Scientist: The target is a DUF7344 domain-containing protein from Halostella, possibly just one domain of it. The site is a largely helical surface, with hydrophobic side chains bordered by charged ones.

The target sequence is MANDSGSPTVMCSEESDVSNVLDTTFELLARERRRTVLYCLRASDGQLSLSELADRVAEREAAESAPDDDQQETAISLSQVHLPKLADAGVIEYDRQEQLVEHEGDPFVETFLDWADKIEG

The starting design, a 69-residue minibinder, is VDEEADADEAIRRAIVFLLELAKEKGNKGAKEILMEALEEIERLAEENGVSPRAKELLEEFREEVERLE

In silico complex, binder last:
Amino acid sequence: MANDSGSPTVMCSEESDVSNVLDTTFELLARERRRTVLYCLRASDGQLSLSELADRVAEREAAESAPDDDQQETAISLSQVHLPKLADAGVIEYDRQEQLVEHEGDPFVETFLDWADKIEG
Amino acid sequence: VDEEADADEAIRRAIVFLLELAKEKGNKGAKEILMEALEEIERLAEENGVSPRAKELLEEFREEVERLE
Repeated sequence: MANDSGSPTVMCSEESDVSNVLDTTFELLARERRRTVLYCLRASDGQLSLSELADRVAEREAAESAPDDDQQETAISLSQVHLPKLADAGVIEYDRQEQLVEHEGDPFVETFLDWADKIEG
Repeated sequence: VDEEADADEAIRRAIVFLLELAKEKGNKGAKEILMEALEEIERLAEENGVSPRAKELLEEFREEVERLE
């Protein structure tokens, strides 16, 4: 009938590859602030301090829509919520000791981010 | 099979995300960007062995994209 694993051989592996990557990507990209973080990191050659990143995110959000948070509030939100999620997914490296954020460039995330960036315009 | 259902849902999320973003914030060139994205998603789906149902889903979304002005 089937080999050692049957017809669903490596089903968990295939499931992990496609489903996990797509779910992770769209969970990350669903939040406008996380998209903005990634846009800011790409524009800065991929590394910023938390303070610098918060400045740029707050400025970009104010330019694109009604003002949201000030820089300090933005930095808190990034450090407590958004940067940990991005780091857990391997999209950035977040050095809490140095307070540095570095873009890692996940291929799937970068691909959809490019499309989202062009769509948002 | 369960893995195919999970992949189908992930593909649906990807397409819905891009379509909704285009409808809300899309610029004049958004249709072409969506077509490029759909082609790449279709390619990844073929390489990773998604179900015939997922392929039908992608065709349905392709038709929606083609109707965009």

How do they meet?

Colleague: Every structure and binding effect here comes from computation, not experiment. The binder's first helix lies against target L22, F26, L29 and F112, with salt bridges to D23 and E32. A loop and the second helix cover target W115, K118 and I119. Each round makes substitutions in the current lead, the best binder so far.

Scientist: Binder F17, in the first helix, rests against target F26 and L29. If I introduce F17W, does predicted binding go down?

Colleague: Yes, it drops, so the starting design stays. The variant has no reliable pose, leaving no contacts to explain why.

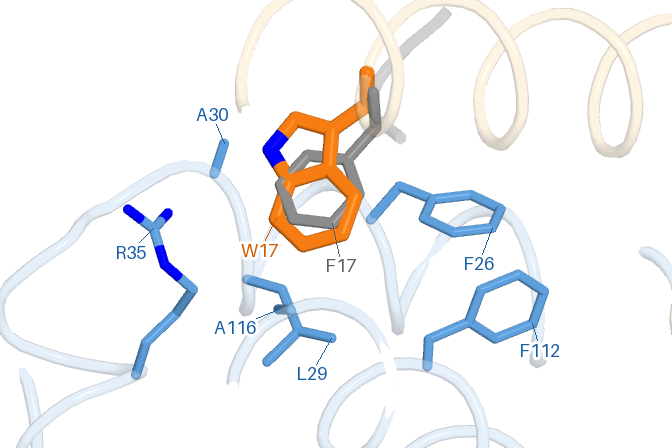
F17W beside target F26, L29, A30 and R35, with the old side chain gray, the new one orange and target residues blue. In every panel, a dashed line is a polar contact in that particular model; some don't hold up in repeat predictions, and the text doesn't count them.

Scientist: Binder A14 touches target F26, and E40, in the second helix, touches target W115. What do A14L and E40F do to the strength of the complex?

Colleague: They're predicted to strengthen it, and this becomes the current lead. L14 reaches target L22, T25, F26 and F112, while F40 lies against target W115. Added hydrophobic burial probably outweighs a lost backbone hydrogen bond between binder N27 and target I119, though neither substitution can take sole credit.

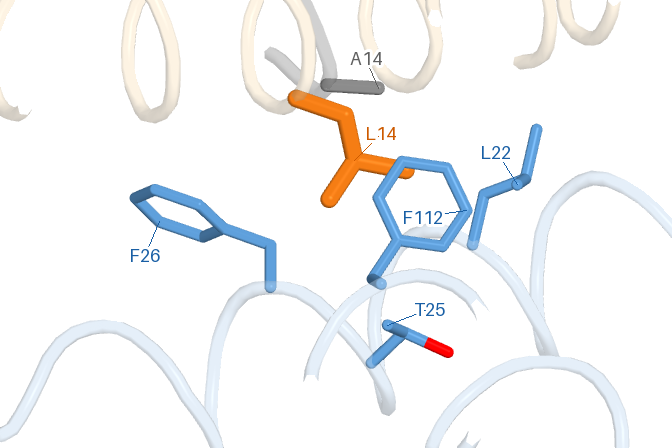
A14L among target L22, T25, F26 and F112.

Scientist: Binder L44, in the second helix, contacts target F108. How would you describe the impact of L44F on binding?

Colleague: Negligible, the prediction suggests, so L44 stays. The ring touches target V18 and L22 as well as F108, and binder I11 settles against target L22. More contacts need not mean a better interface.

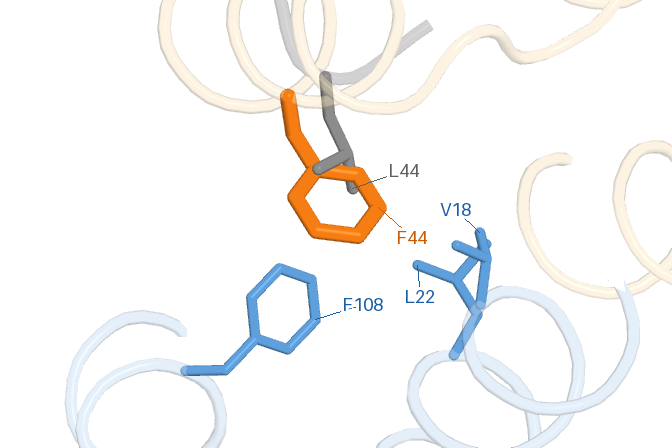
L44F with target V18, L22 and F108.

Scientist: In the first helix, A10 contacts target L22, I11 grazes it, and R13 forms a salt bridge with target D23 while touching F26. Do A10T, I11K and R13K strengthen or weaken the complex?

Colleague: They weaken it in the model and are dropped. T10 touches target L22 and D23, and K11 still grazes L22. K13 keeps target F26 but loses the salt bridge, a plausible cause that this round doesn't isolate.

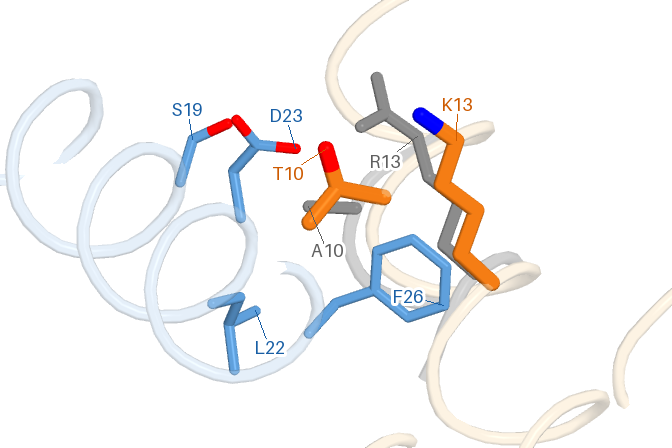
A10T and R13K near target S19, L22, D23 and F26.

Scientist: Binder R13 pairs with target D23 and touches F26, while I33, in the second helix, meets target W115, K118 and I119. Does a variant with R13W and I33F gain or lose affinity against the current lead?

Colleague: It loses a great deal of predicted affinity and is set aside, with no dependable pose. Removing the salt bridge or crowding position 33 could be responsible.

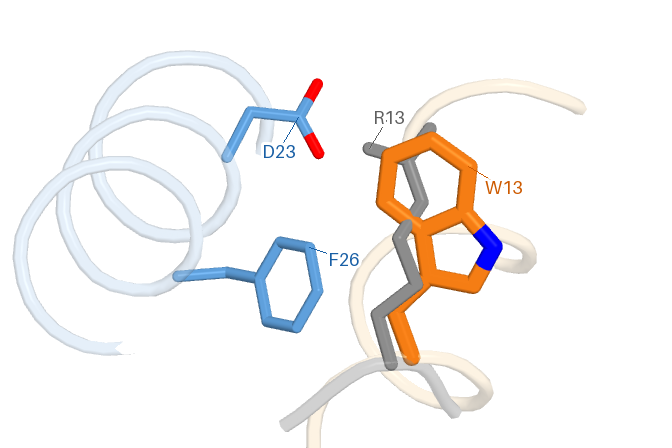
R13W near target D23 and F26, with the variant laid onto the earlier design's pose.

Scientist: Binder D6 brushes target S19, L14 sits among target L22, T25, F26 and F112, and I41, in the second helix, touches target F112. What would you anticipate from D6W, L14F and I41T?

Colleague: A decline in predicted binding, so none is kept. W6 meets target V18 and L22, F14 lies against target T111, F112 and W115, and T41 has no consistent contact. The ring may fit poorly where leucine sat, but the other substitutions could matter too.

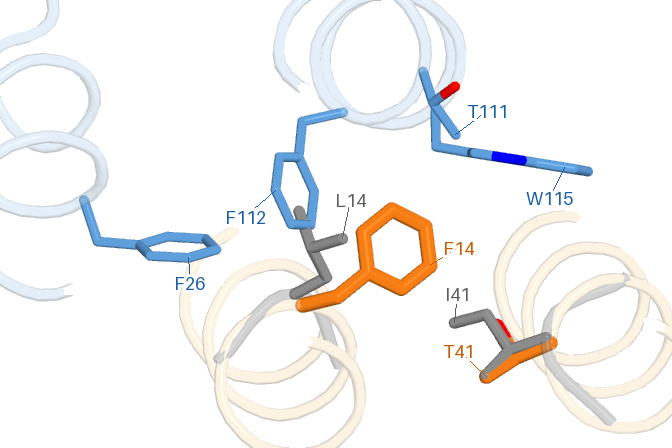
L14F and I41T with target F26, T111, F112 and W115, with the old binder laid onto the new pose.

Scientist: In the current lead, F17 contacts target F26, L29, A30 and R35. If I introduce F17W here, does binding go down?

Colleague: No, it's predicted to go up, and W17 is carried forward. It keeps those contacts and adds target A116, although binder L18 loses target W115 and I119. The same substitution hurt the starting design, so L14 and F40 may seat the binder in a way that accommodates the larger ring.

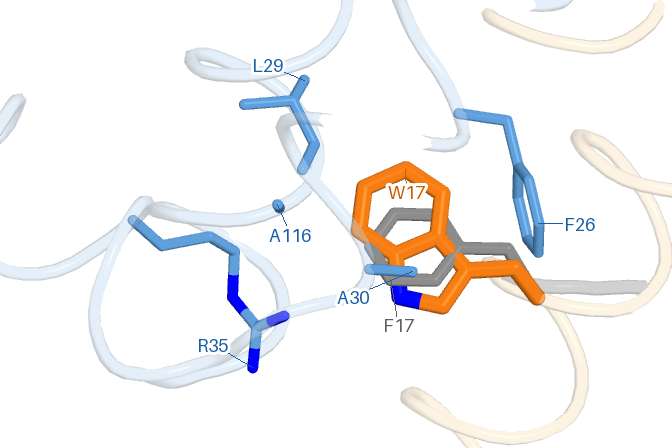
F17W among target F26, L29, A30, R35 and A116.

Scientist: N27, in the binder's loop, hydrogen-bonds to the backbone of target K118 and I119. What does N27F do to the strength of the complex?

Colleague: It weakens the modelled complex, so N27 stays. F27 rests on target I119, but its side chain cannot make those hydrogen bonds. Exposed backbone near the end of a helix probably prefers a polar partner.

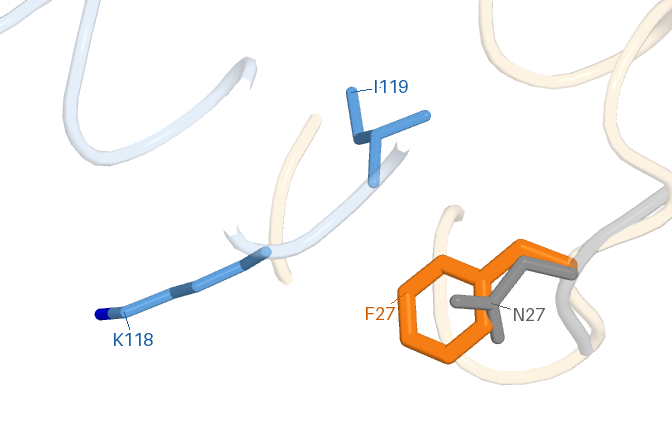
N27F beside target K118 and I119, with the old binder laid onto the new pose.

Scientist: Binder K25, late in the first helix, lies against target E120. How would you describe the impact of K25V?

Colleague: Strongly negative, by prediction, and K25 is retained. No trustworthy pose emerges. Valine is short, uncharged and less comfortable in a helix, so it may cost both helix stability and attraction to this acidic edge.

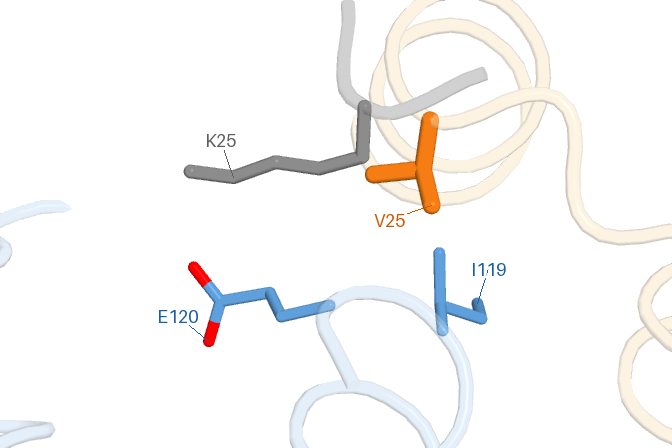
K25V near target I119 and E120.

Scientist: At the binder's N-terminus, V1 and E3 make no lasting target contact, and D6 brushes target S19. Do V1S, E3R and D6M strengthen or weaken the complex?

Colleague: They're predicted to strengthen it, and all three join the current lead. R3 touches target E15 and forms a salt bridge with target D17. S1 remains free, M6 skims target S19 and N20, and binder N27 loses its hydrogen bond to target K118. A more positive helix end plausibly suits this acidic stretch, though the individual contributions are unresolved.

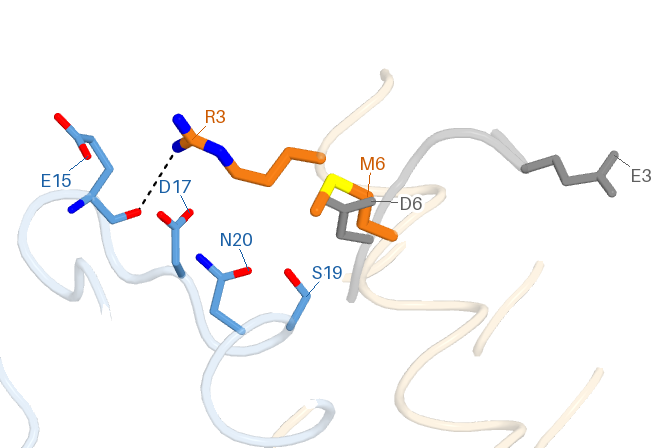
E3R and D6M near target E15, D17, S19 and N20, with the old binder laid onto the new pose.

Scientist: Binder I11 only grazes target L22. Does the I11T variant gain or lose affinity?

Colleague: It loses predicted affinity, so I11 stays. T11 grazes the same residue, and binder N27 regains its bond to target K118, so the contacts don't explain the loss. Threonine's weaker preference for helices might contribute.

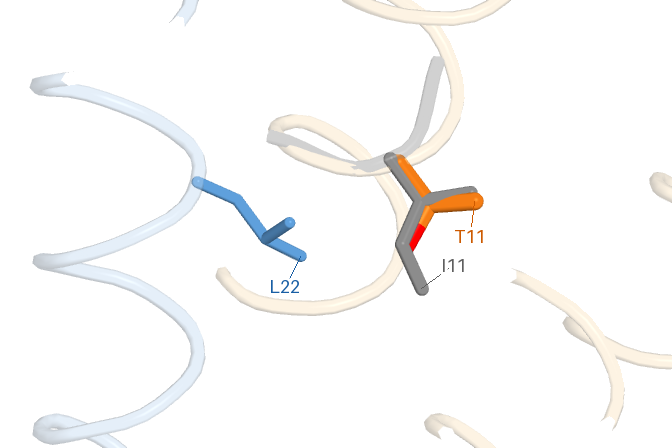
I11T beside target L22.

Scientist: Binder L14 nestles among target L22, T25, F26 and F112, while L21, further along the first helix, meets target A116, I119 and E120. What would you anticipate from L14K with L21I?

Colleague: A steep decline in computed binding, and both are discarded. The binder can't be placed with confidence. Burying lysine's charge in a hydrophobic pocket is probably costly, although L21I may add to the damage.

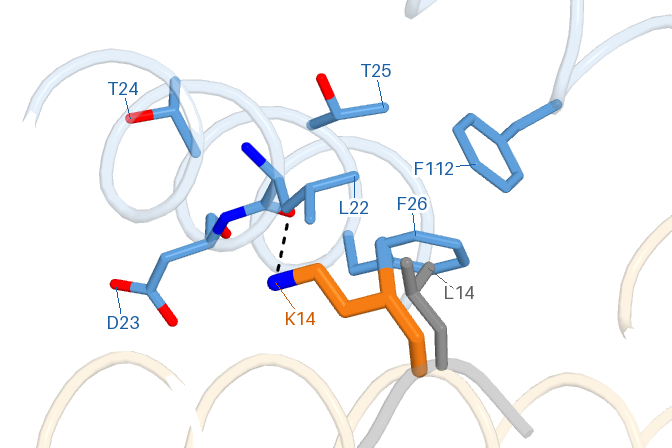
L14K with target L22, T25, F26 and F112.

Scientist: Binder L14 occupies that pocket, and I41 shares its contact with target F112. If I introduce L14R and I41P, does binding go down?

Colleague: Yes, it's predicted to drop sharply, leaving the current lead unchanged. There is no credible pose to inspect. Arginine would bring charge into the pocket, and proline could disrupt the second helix, so either might be to blame.

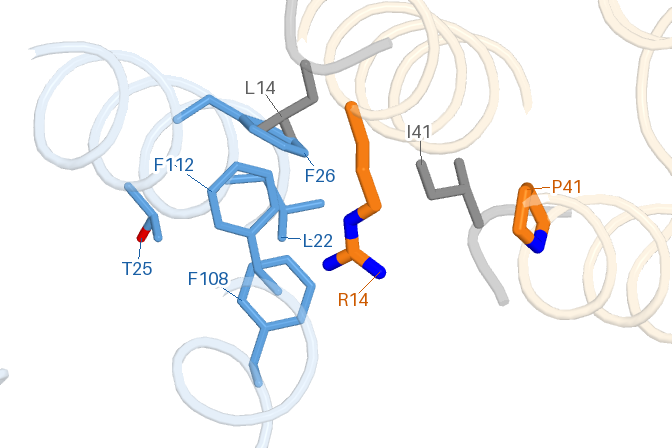
L14R and I41P near target L22, T25, F26, F108 and F112.

Scientist: Binder L21 contacts target A116, I119 and E120. What does L21I alone do to the strength of the complex?

Colleague: It's computed to weaken it, so L21 stays. I21 loses target A116, and binder N27 no longer rests against target I119. Binder K25 gains a salt bridge with target E64 but approaches the like-charged target R35, while binder W17 picks up target F112. Branching nearer the backbone seems to disturb the fit, even at the same size.

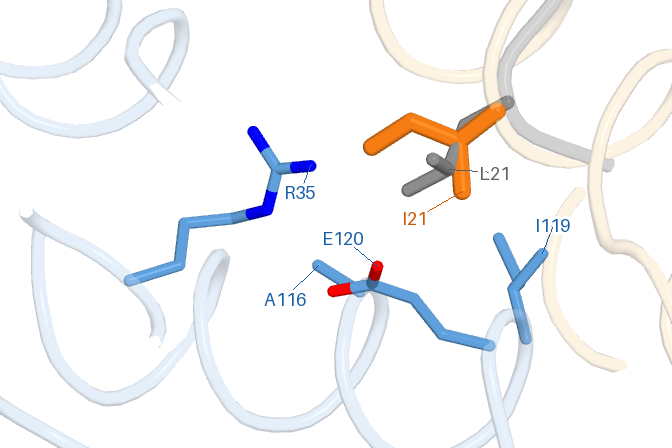
L21I among target R35, A116, I119 and E120.

Scientist: Binder F40 now lies against target F108, F112 and W115. How would you describe the impact of F40H?

Colleague: Negative, going by the prediction, and F40 is kept. H40 holds only target W115, though binder N27 recovers its bond to target K118. The smaller, more polar ring probably covers this aromatic patch less well.

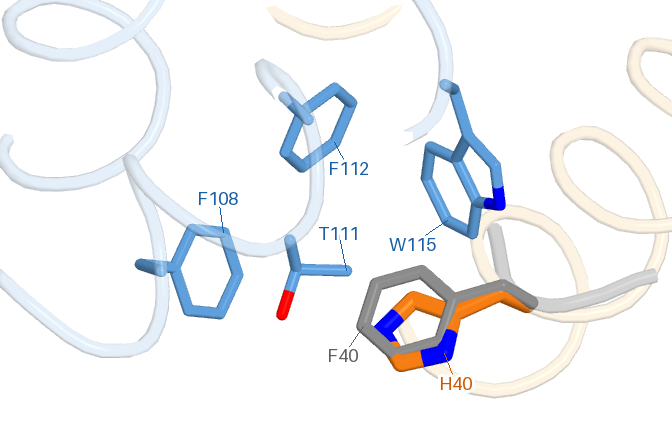
F40H beside target F108, T111, F112 and W115.

Scientist: Binder M6 skims target S19 and N20, L14 fills its pocket, and W17 spans target F26, L29, A30, R35 and A116. Do M6E, L14G and W17F strengthen or weaken the complex?

Colleague: They greatly weaken it in the model, and none is adopted. E6 has no stable contact, G14 scarcely reaches target F26, and F17 loses target A116, although binder N27 again bonds to target K118. An emptied pocket is a likely contributor, alongside the smaller ring and added negative charge.

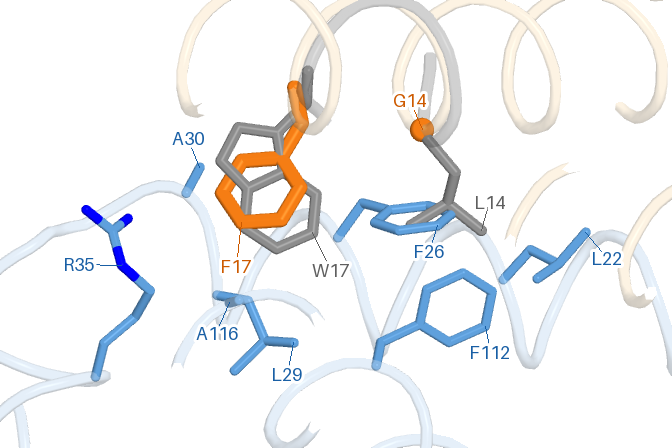
W17F and L14G with target L22, F26, L29, F112 and A116.

Scientist: With binder L14 touching target L22, T25, F26 and F112, does the L14M variant gain or lose affinity?

Colleague: Neither; predicted affinity is about the same, so L14 stays. M14 reaches the same residues, though binder A10 loses contact with target D23. A flexible hydrophobic chain of similar size apparently serves as well.

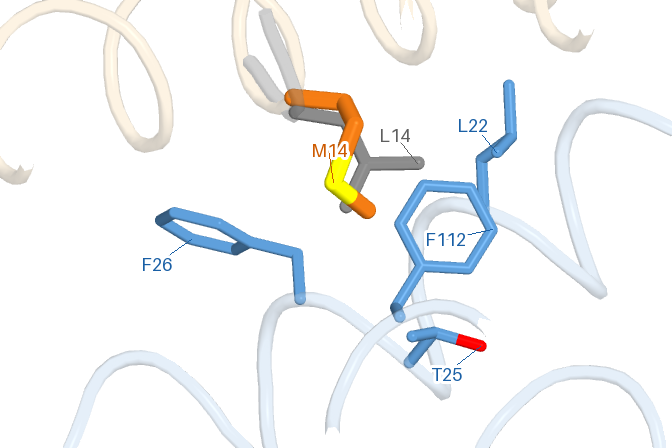
L14M among target L22, T25, F26 and F112.

Scientist: Binder A10 sits against target S19, L22 and D23, and L21 against target A116, I119 and E120. What would you anticipate from A10L with L21A?

Colleague: A large decline in predicted binding, so neither is kept. The pose is uncertain, but leucine may overfill the close approach at position 10, while alanine may leave a gap at 21.

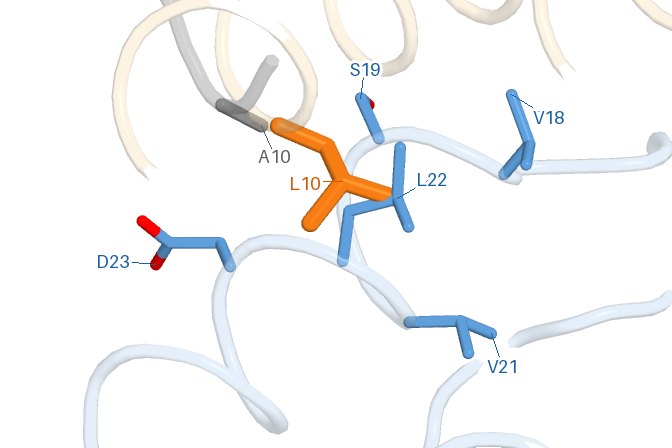
A10L near target V18, S19, L22 and D23, with the variant laid onto the earlier design's pose.

Scientist: Binder A10 and L21 have those same partners, and A37, in the second helix, touches target W115. If I introduce A10N, L21H and A37M, does binding go down?

Colleague: Yes, it's expected to fall steeply, and the current lead stands. No convincing pose is found. Enlarging the alanines could hold the helices away from the target, and histidine may suit leucine's place poorly, but these effects can't be separated.

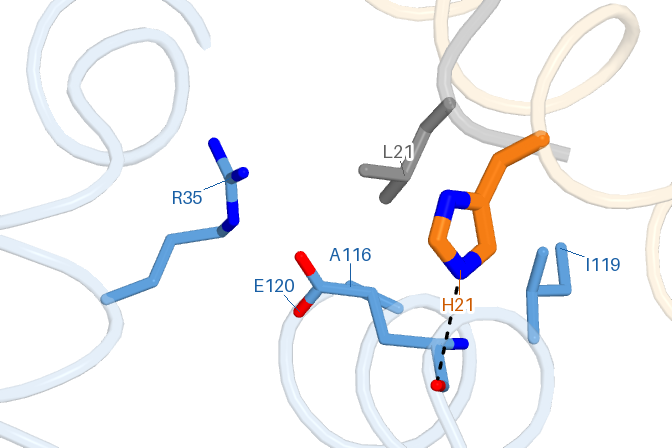
L21H near target R35, A116, I119 and E120.

Scientist: Which design comes out best overall?

Colleague: The one carrying V1S, E3R, D6M, A14L, F17W and E40F. It is predicted to bind far better than the start, with a confidently modelled interface.

Its sequence is SDREAMADEAIRRLIVWLLELAKEKGNKGAKEILMEALEFIERLAEENGVSPRAKELLEEFREEVERLE

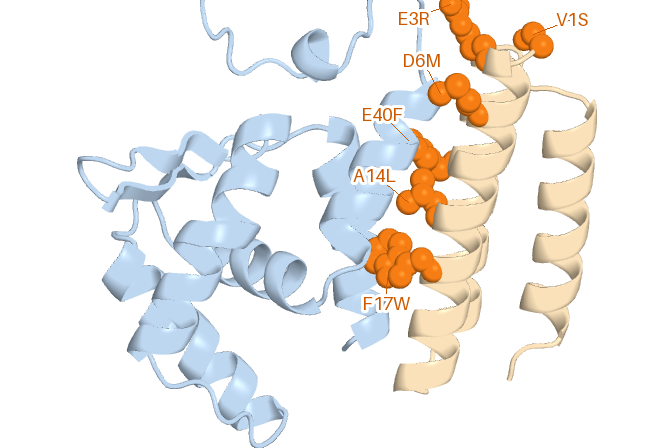
The whole final complex, with the target pale blue, the binder pale orange and side chains that differ from the start as orange spheres.

Scientist: So what does this target want from a binder?

Colleague: The predictions favor a closely fitted hydrophobic core. That means leucine or methionine at binder position 14, among target L22, T25, F26 and F112, and phenylalanine at 40 against target F108, F112 and W115. With L14 and F40 present, tryptophan is preferred at 17, reaching from target F26 to A116. Position 21 favors leucine even over isoleucine, and 11 favors isoleucine over threonine, while 44 accepts leucine or phenylalanine.

Around that core, they favor polar partners: binder R13 for target D23, K25 near target E32 and E120, and N27 beside target I119. Binder R3 opposite target D17 also appears useful, though its evidence, like that for R13, comes from combined substitutions.

They disfavor valine at 25, phenylalanine at 27 and histidine at 40. With less certainty about individual causes, they also argue against charge, glycine or phenylalanine at 14, extra bulk at 10, 33 or 37, and threonine or proline at 41.